# Minibinder variants against a bacterial transcriptional repressor

The starting design was an 89-residue minibinder that lay with its second and third helices against a transcriptional repressor from Bacteria candidate phyla.

Target sequence: MKNTKFTQELRGIFAASAKPLTVADILGILRLKKLRPNKTTIYRQLEKMTRAKDLEHVHFESRGLGYEKAREHHHHLICNSCEKIEDLVIKDEQKMFDRLLGRKEFKAQEHHLEIFGLCMACSR

Starting binder: NPGLDWARRVVETALDNQLSKDDALDFIMDALDAFVDAVKRRDTRGELTARQADRIIDRGRKYFFYLVTEAEKLYNRLFKRYKRLGLFR

Backbone model:
Amino acid sequence: MKNTKFTQELRGIFAASAKPLTVADILGILRLKKLRPNKTTIYRQLEKMTRAKDLEHVHFESRGLGYEKAREHHHHLICNSCEKIEDLVIKDEQKMFDRLLGRKEFKAQEHHLEIFGLCMACSR
Amino acid sequence: NPGLDWARRVVETALDNQLSKDDALDFIMDALDAFVDAVKRRDTRGELTARQADRIIDRGRKYFFYLVTEAEKLYNRLFKRYKRLGLFR
């Protein structure tokens, strides 16, 4: 709580960003704002925000561990041609997954859904 | 516990060299970054599926945060002793 300015700066960074960020990205942005927290302080705050469900982890292909603003549903359509990523919103998602899991002796805790194909521009 | 032994050595080395707690903890977090990079290189080489890599990274992240927490406790304890004995300026 004594880091209220730092916490507010982090929230602002994620509010302004449309894409996930690494700790290195965040360090760069904070340096432009004349703030120089150490790496552990940033990681601890990001994990705190993740536990509070304000953020979610993202695993970059080449950039390592990242964070993004949490979304209620993380379902993506991915274009194989231009690599554009679009959010897919599934109405009544919980009911759909409850029906799929119906009689199975399995308690789901998380899921990911990515559908690969061609966006309208690339499919014509 | 080899991870705790390593974390202890990091803390002791930091104190012996007049380094701050933040320096010691950041060294541990640098090791997390290196760990993640190594897992991603295996994923890129086709040695892991993306799901396997993500699971390994998630477990490693939790373990490194555990090590950081234990290292912080140890630094705080030993720092008082080092100061009292004149071993830290």

All structures and binding effects here were predicted from modelled interfaces, and none was measured.

Binder helix 2 ran from the target's Asn38, along the helix bearing Lys39, Thr40 and Tyr43, to the Phe60–Gly64 loop. Helix 3 faced the target's helical Arg44 and Glu47 and its strand residues His57, His59 and Leu65. Each variant was made from, and compared with, the incumbent, the best design up to that point.

## The target's strands and Thr40

With Asp58→His in helix 3, the target was predicted to be engaged less well than by the starting design. The aspartate had hydrogen-bonded to target His59, and the variant could not be placed reliably. A bulkier, largely neutral ring may have been a poor substitute for the carboxylate.

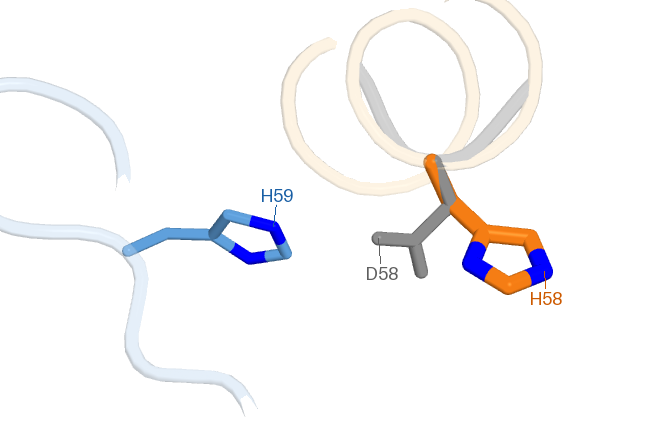
Asp58→His overlaid on the earlier pose near target His59, with the old side chain gray, the new one orange and target residues blue. The close-ups each come from a single predicted structure, whose polar contacts are dashed; the description keeps to bonds found in a majority of the models.

Relative to the incumbent, Arg61→Ala weakened the modelled association. This helix 3 arginine had formed a salt bridge with target Glu47 while resting against His57 and Leu65. No dependable pose emerged with alanine, probably because a methyl group supplies neither charge nor reach.

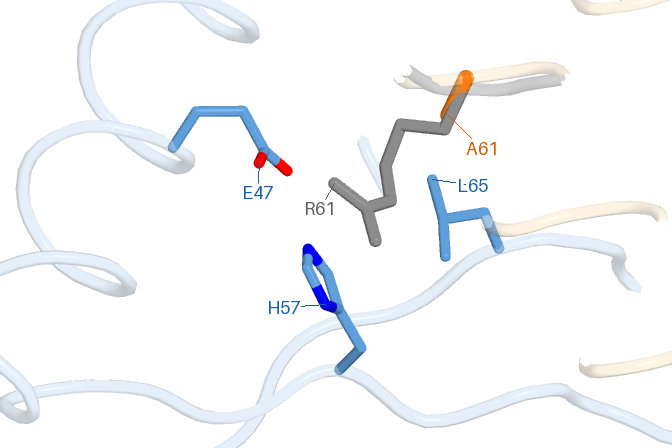
Arg61→Ala overlaid on the earlier pose, with target Glu47, His57 and Leu65.

Leu25→Ile in helix 2 weakened predicted binding. Leucine had lain against target Thr40 and hydrogen-bonded to it through the backbone, whereas the variant's position was uncertain. Both side chains are hydrophobic and equal in size, so isoleucine's branching near the backbone may have spoiled the fit.

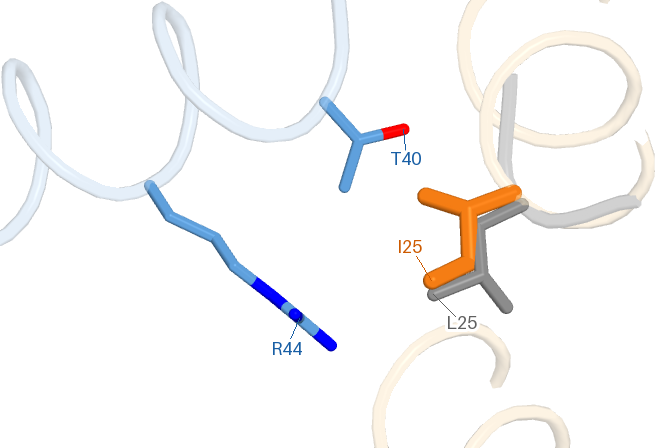
Leu25→Ile overlaid on the earlier pose, with target Thr40 and Arg44.

The Arg61→Ser form was expected to grip the target less tightly. Like the alanine variant, it found no convincing pose. A small polar group apparently could not replace the long, charged side chain that had spanned target Glu47, His57 and Leu65.

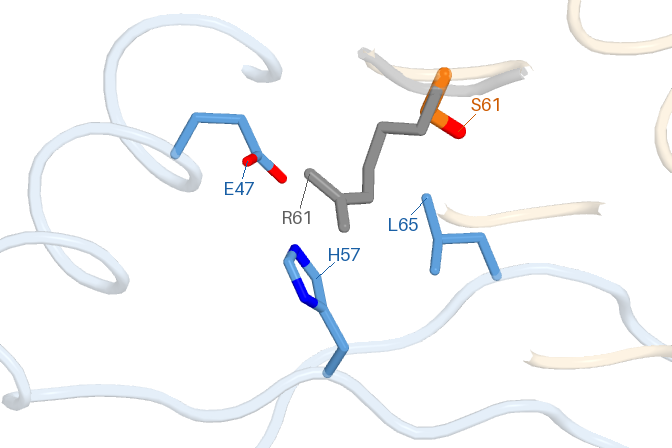
Arg61→Ser overlaid on the earlier pose, with target Glu47, His57 and Leu65.

The computed effect of Val68→Phe on affinity was detrimental. This helix 3 valine had only grazed target Thr40 and Arg44. An aromatic ring may have crowded them, but without a reliable pose the cause stayed open.

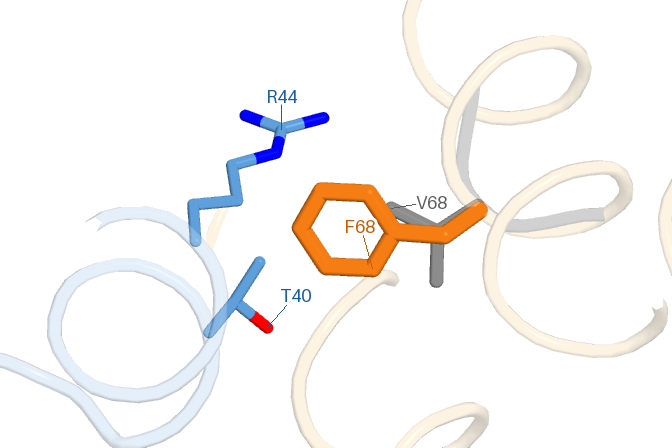
Val68→Phe overlaid on the earlier pose, with target Thr40 and Arg44.

Once the binder acquired Ile57→Gln, the complex was predicted to be less stable. Isoleucine, in helix 3, had offered a nonpolar surface to the ring of target His59, which a flexible, polar glutamine probably matched poorly. The variant had no trustworthy placement, and the starting design remained the incumbent.

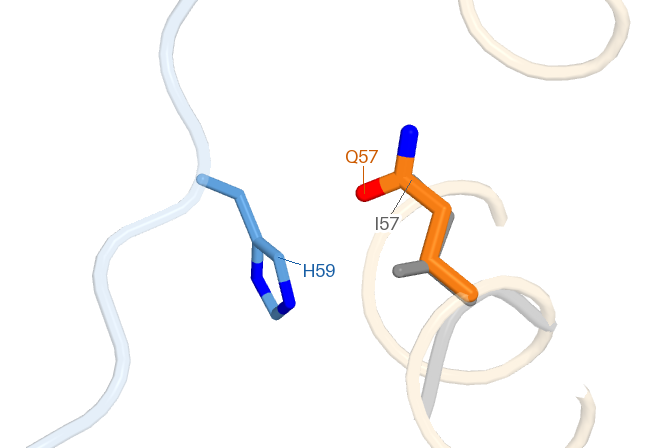
Ile57→Gln overlaid on the earlier pose, with target His59.

## Lys39, Tyr43 and Arg44 on the target helix

With Asp33→Glu in helix 2, the modelled binder engaged the target better. Glutamate kept the aspartate's salt bridge to target Lys39 and hydrogen bond to Tyr43, and also packed against both, presumably thanks to its extra methylene. Hydrogen bonds from binder Lys40 to the target's Phe60 backbone and from binder Asp58 to target His59 disappeared, yet this variant became the incumbent.

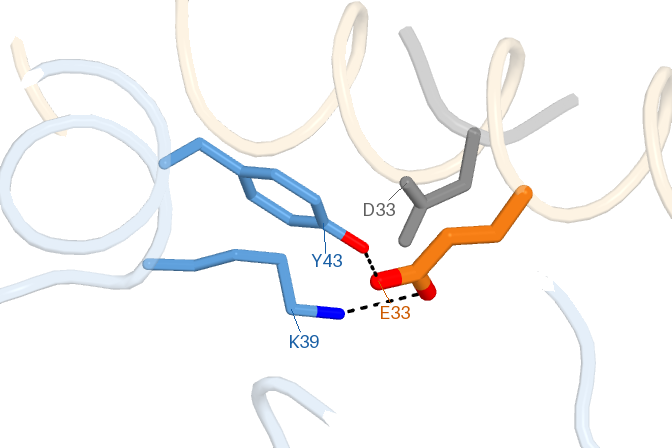
Asp33→Glu with target Lys39 and Tyr43.

Relative to that incumbent, Thr69→Asp strengthened the predicted association. The helix 3 threonine had made no lasting contact, whereas aspartate formed a salt bridge with target Arg44, also the partner of binder Glu72. More negative charge beside this arginine likely explained the gain, and Asp69 was carried forward with Glu33.

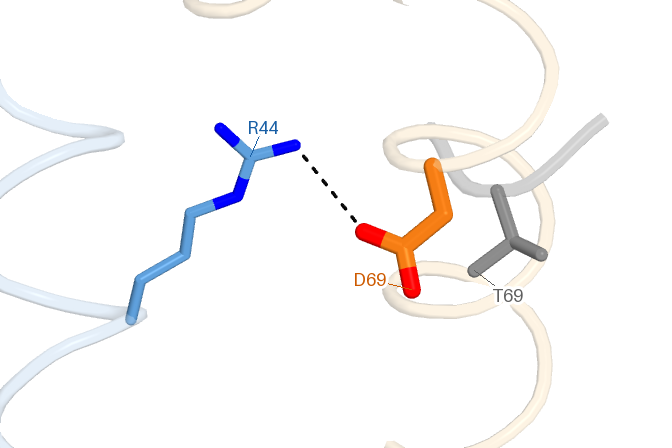
Thr69→Asp with target Arg44.

Glu33→Ile greatly weakened computed binding. Isoleucine lay against target Tyr43, Gly64 and Leu65, but gave up the Lys39 salt bridge and the Tyr43 hydrogen bond. Binder Asp26 also lost its bond to the Lys39 backbone, and binder Met29 its packing against that lysine. New contacts from binder Arg61 to target Glu47 and His57 evidently did not compensate.

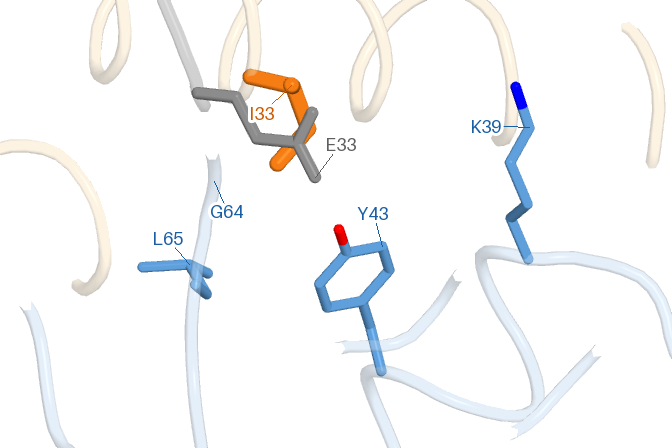
Glu33→Ile with target Lys39, Tyr43, Gly64 and Leu65.

## The loop around target Glu61

The Lys40→Thr form of the binder was predicted to grip about as tightly as the incumbent. This helix 2 lysine had only brushed target His59, Phe60 and Glu61, and threonine was similarly loose beside Ser62 and Gly64. Hydrogen bonds appeared from binder Asp54 to the target's Phe60 backbone and from binder Arg61 to target His57, without evident benefit. Lysine was retained.

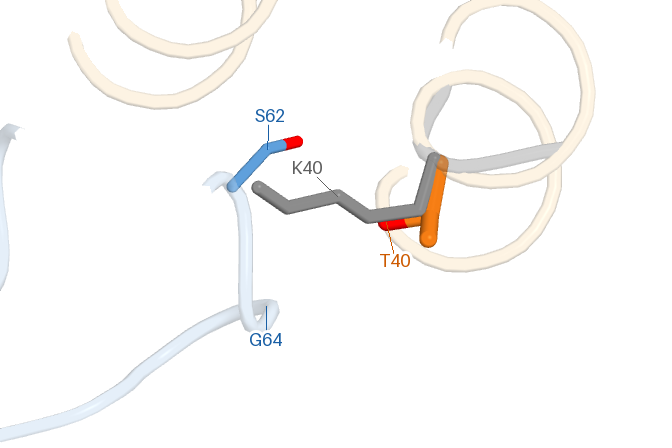
Binder Lys40→Thr near target Ser62 and Gly64, with the old binder overlaid on the new pose.

Essentially no effect on affinity was expected from Asp43→Lys. The helix 2 aspartate had no steady partner in the incumbent, while lysine formed a salt bridge with target Glu61. Pairing with a loop residue may have barely repaid the cost of shedding water and restraining the side chains. The replacement was not kept.

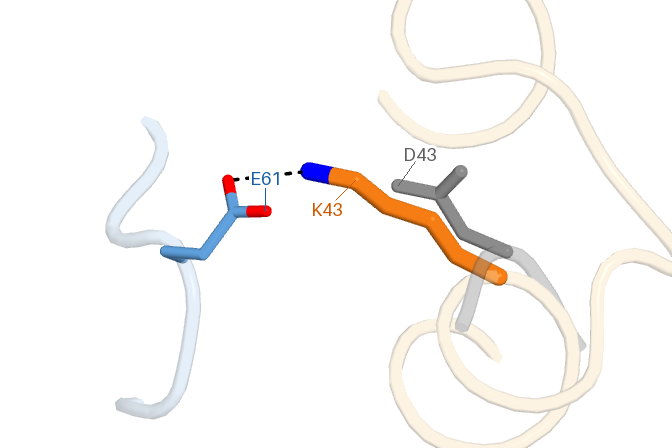
Binder Asp43→Lys with target Glu61.

## The target helix and its amino end

Once the binder acquired Phe65→Ile, the predicted complex was far less stable. The helix 3 phenylalanine had covered target Tyr43, Arg44 and Glu47, and the variant lacked a credible pose. A smaller, branched side chain probably could not reproduce the ring's broad contact.

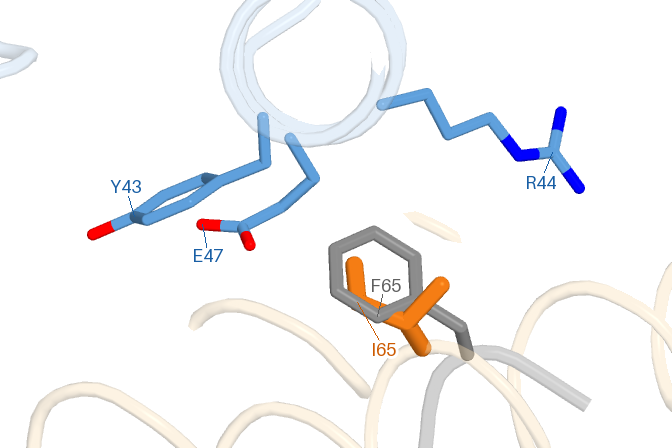
Phe65→Ile with target Tyr43, Arg44 and Glu47.

With Asp26→Arg in helix 2, predicted engagement was far worse than with the incumbent. Aspartate had nestled against target Asn38 and Lys39, hydrogen-bonding to Asn38, Thr40 and the backbone of Lys39 and Thr40. A short carboxylate suits the exposed amide groups at the start of a helix, so a long cation likely dismantled this network. No reliable pose was found.

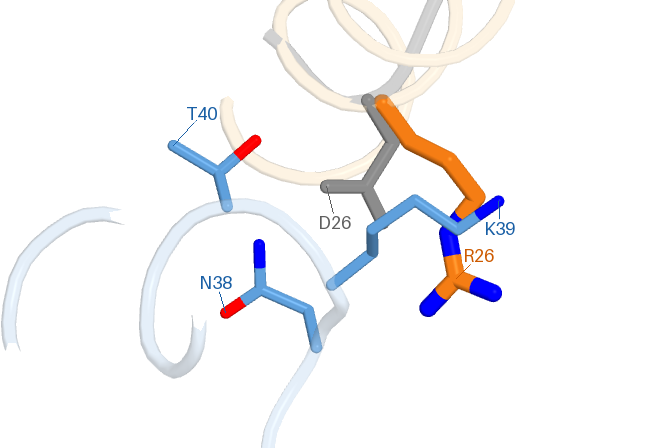
Asp26→Arg overlaid on the earlier pose, with target Asn38, Lys39 and Thr40.

Relative to the incumbent, Glu33→Gln sharply weakened the modelled association. Glutamine kept the packing and hydrogen bond with target Tyr43 and added a bond to the Leu65 backbone, but no longer held Lys39. Binder Met29 and Leu32 also lost their packing against target Lys39 and Leu65, respectively. Since glutamine nearly matches glutamate in shape, the result pointed to charge, as the isoleucine variant had.

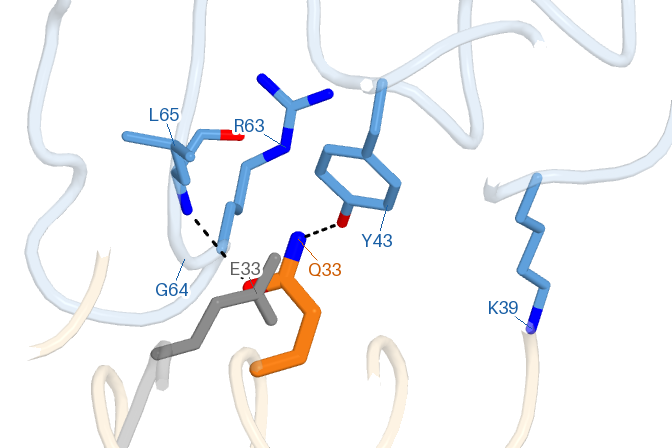
Glu33→Gln with target Lys39, Tyr43, Arg63, Gly64 and Leu65.

## The middle of binder helix 2

Asp37→Leu greatly strengthened predicted binding. Aspartate had scarcely reached target Gly64, whereas leucine settled against both Arg63 and Gly64. Binder Lys40 gained packing against target Phe60, although binder Leu32 lost its contact with target Leu65. Glycine leaves the loop backbone accessible, and leucine could plausibly cover it without burying a charge. This variant became the incumbent.

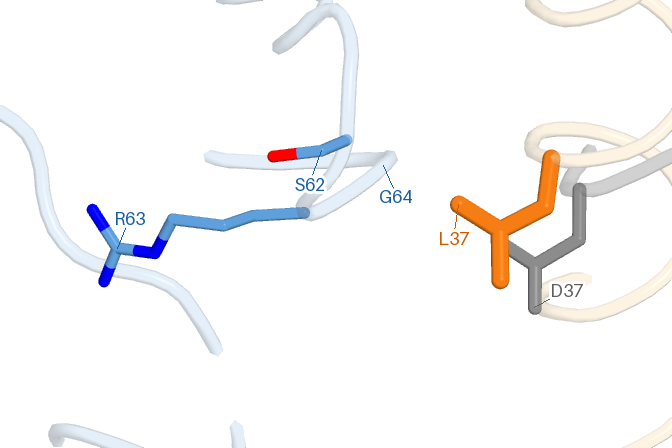
Asp37→Leu with target Ser62, Arg63 and Gly64.

The Asp30→Tyr form was computed to grip far less tightly. Aspartate had formed a salt bridge with target Lys39, while tyrosine found no lasting partner, again suggesting that this lysine needed acidic neighbours. The incumbent stood.

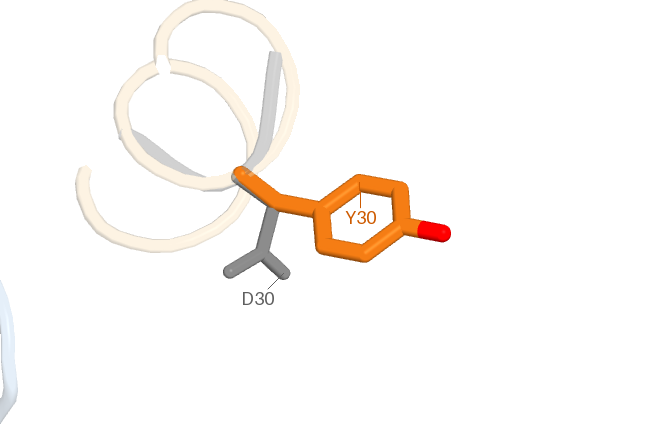
Asp30→Tyr, with the old binder overlaid on the new pose and no target residue close enough to draw.

## The whole interface

The best design overall combined Asp33→Glu, Asp37→Leu and Thr69→Asp. Its interface was confidently modelled, and it was predicted to bind far better than the starting design.

Final binder: NPGLDWARRVVETALDNQLSKDDALDFIMDALEAFVLAVKRRDTRGELTARQADRIIDRGRKYFFYLVDEAEKLYNRLFKRYKRLGLFR

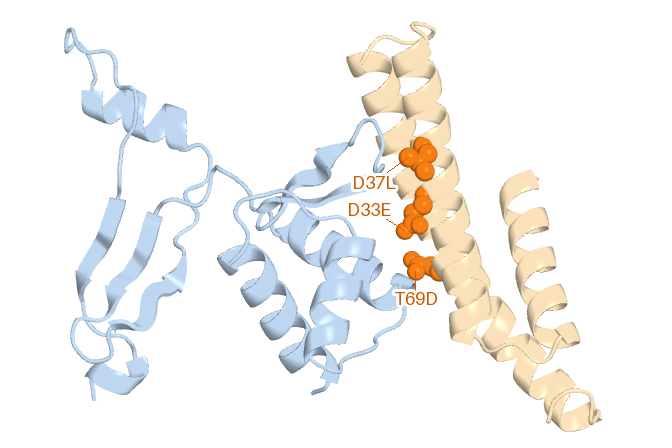
The final complex, with the target pale blue, the binder pale orange and side chains that differ from the start as orange spheres.

The predictions favored acidic binder residues along the target helix: Asp26 at its amino end, Asp30 and Glu33 at Lys39, and Asp69 alongside Glu72 at Arg44. At position 33, glutamate's combination of charge and reach was preferred. The target's Glu47 and neighbouring strands were best served by the long, positive side chain of binder Arg61.

They also favored well-fitted nonpolar binder residues: Leu25 at target Thr40, Leu37 at Arg63 and Gly64, Ile57 at His59, and aromatic Phe65 across Tyr43, Arg44 and Glu47. They argued against removing the charges facing the target helix, shortening Arg61, putting isoleucine at binder position 25 or 65, making position 57 polar, or introducing rings at 58 and 68. The replacements tried at binder positions 40 and 43 offered no predicted advantage, even with an added salt bridge.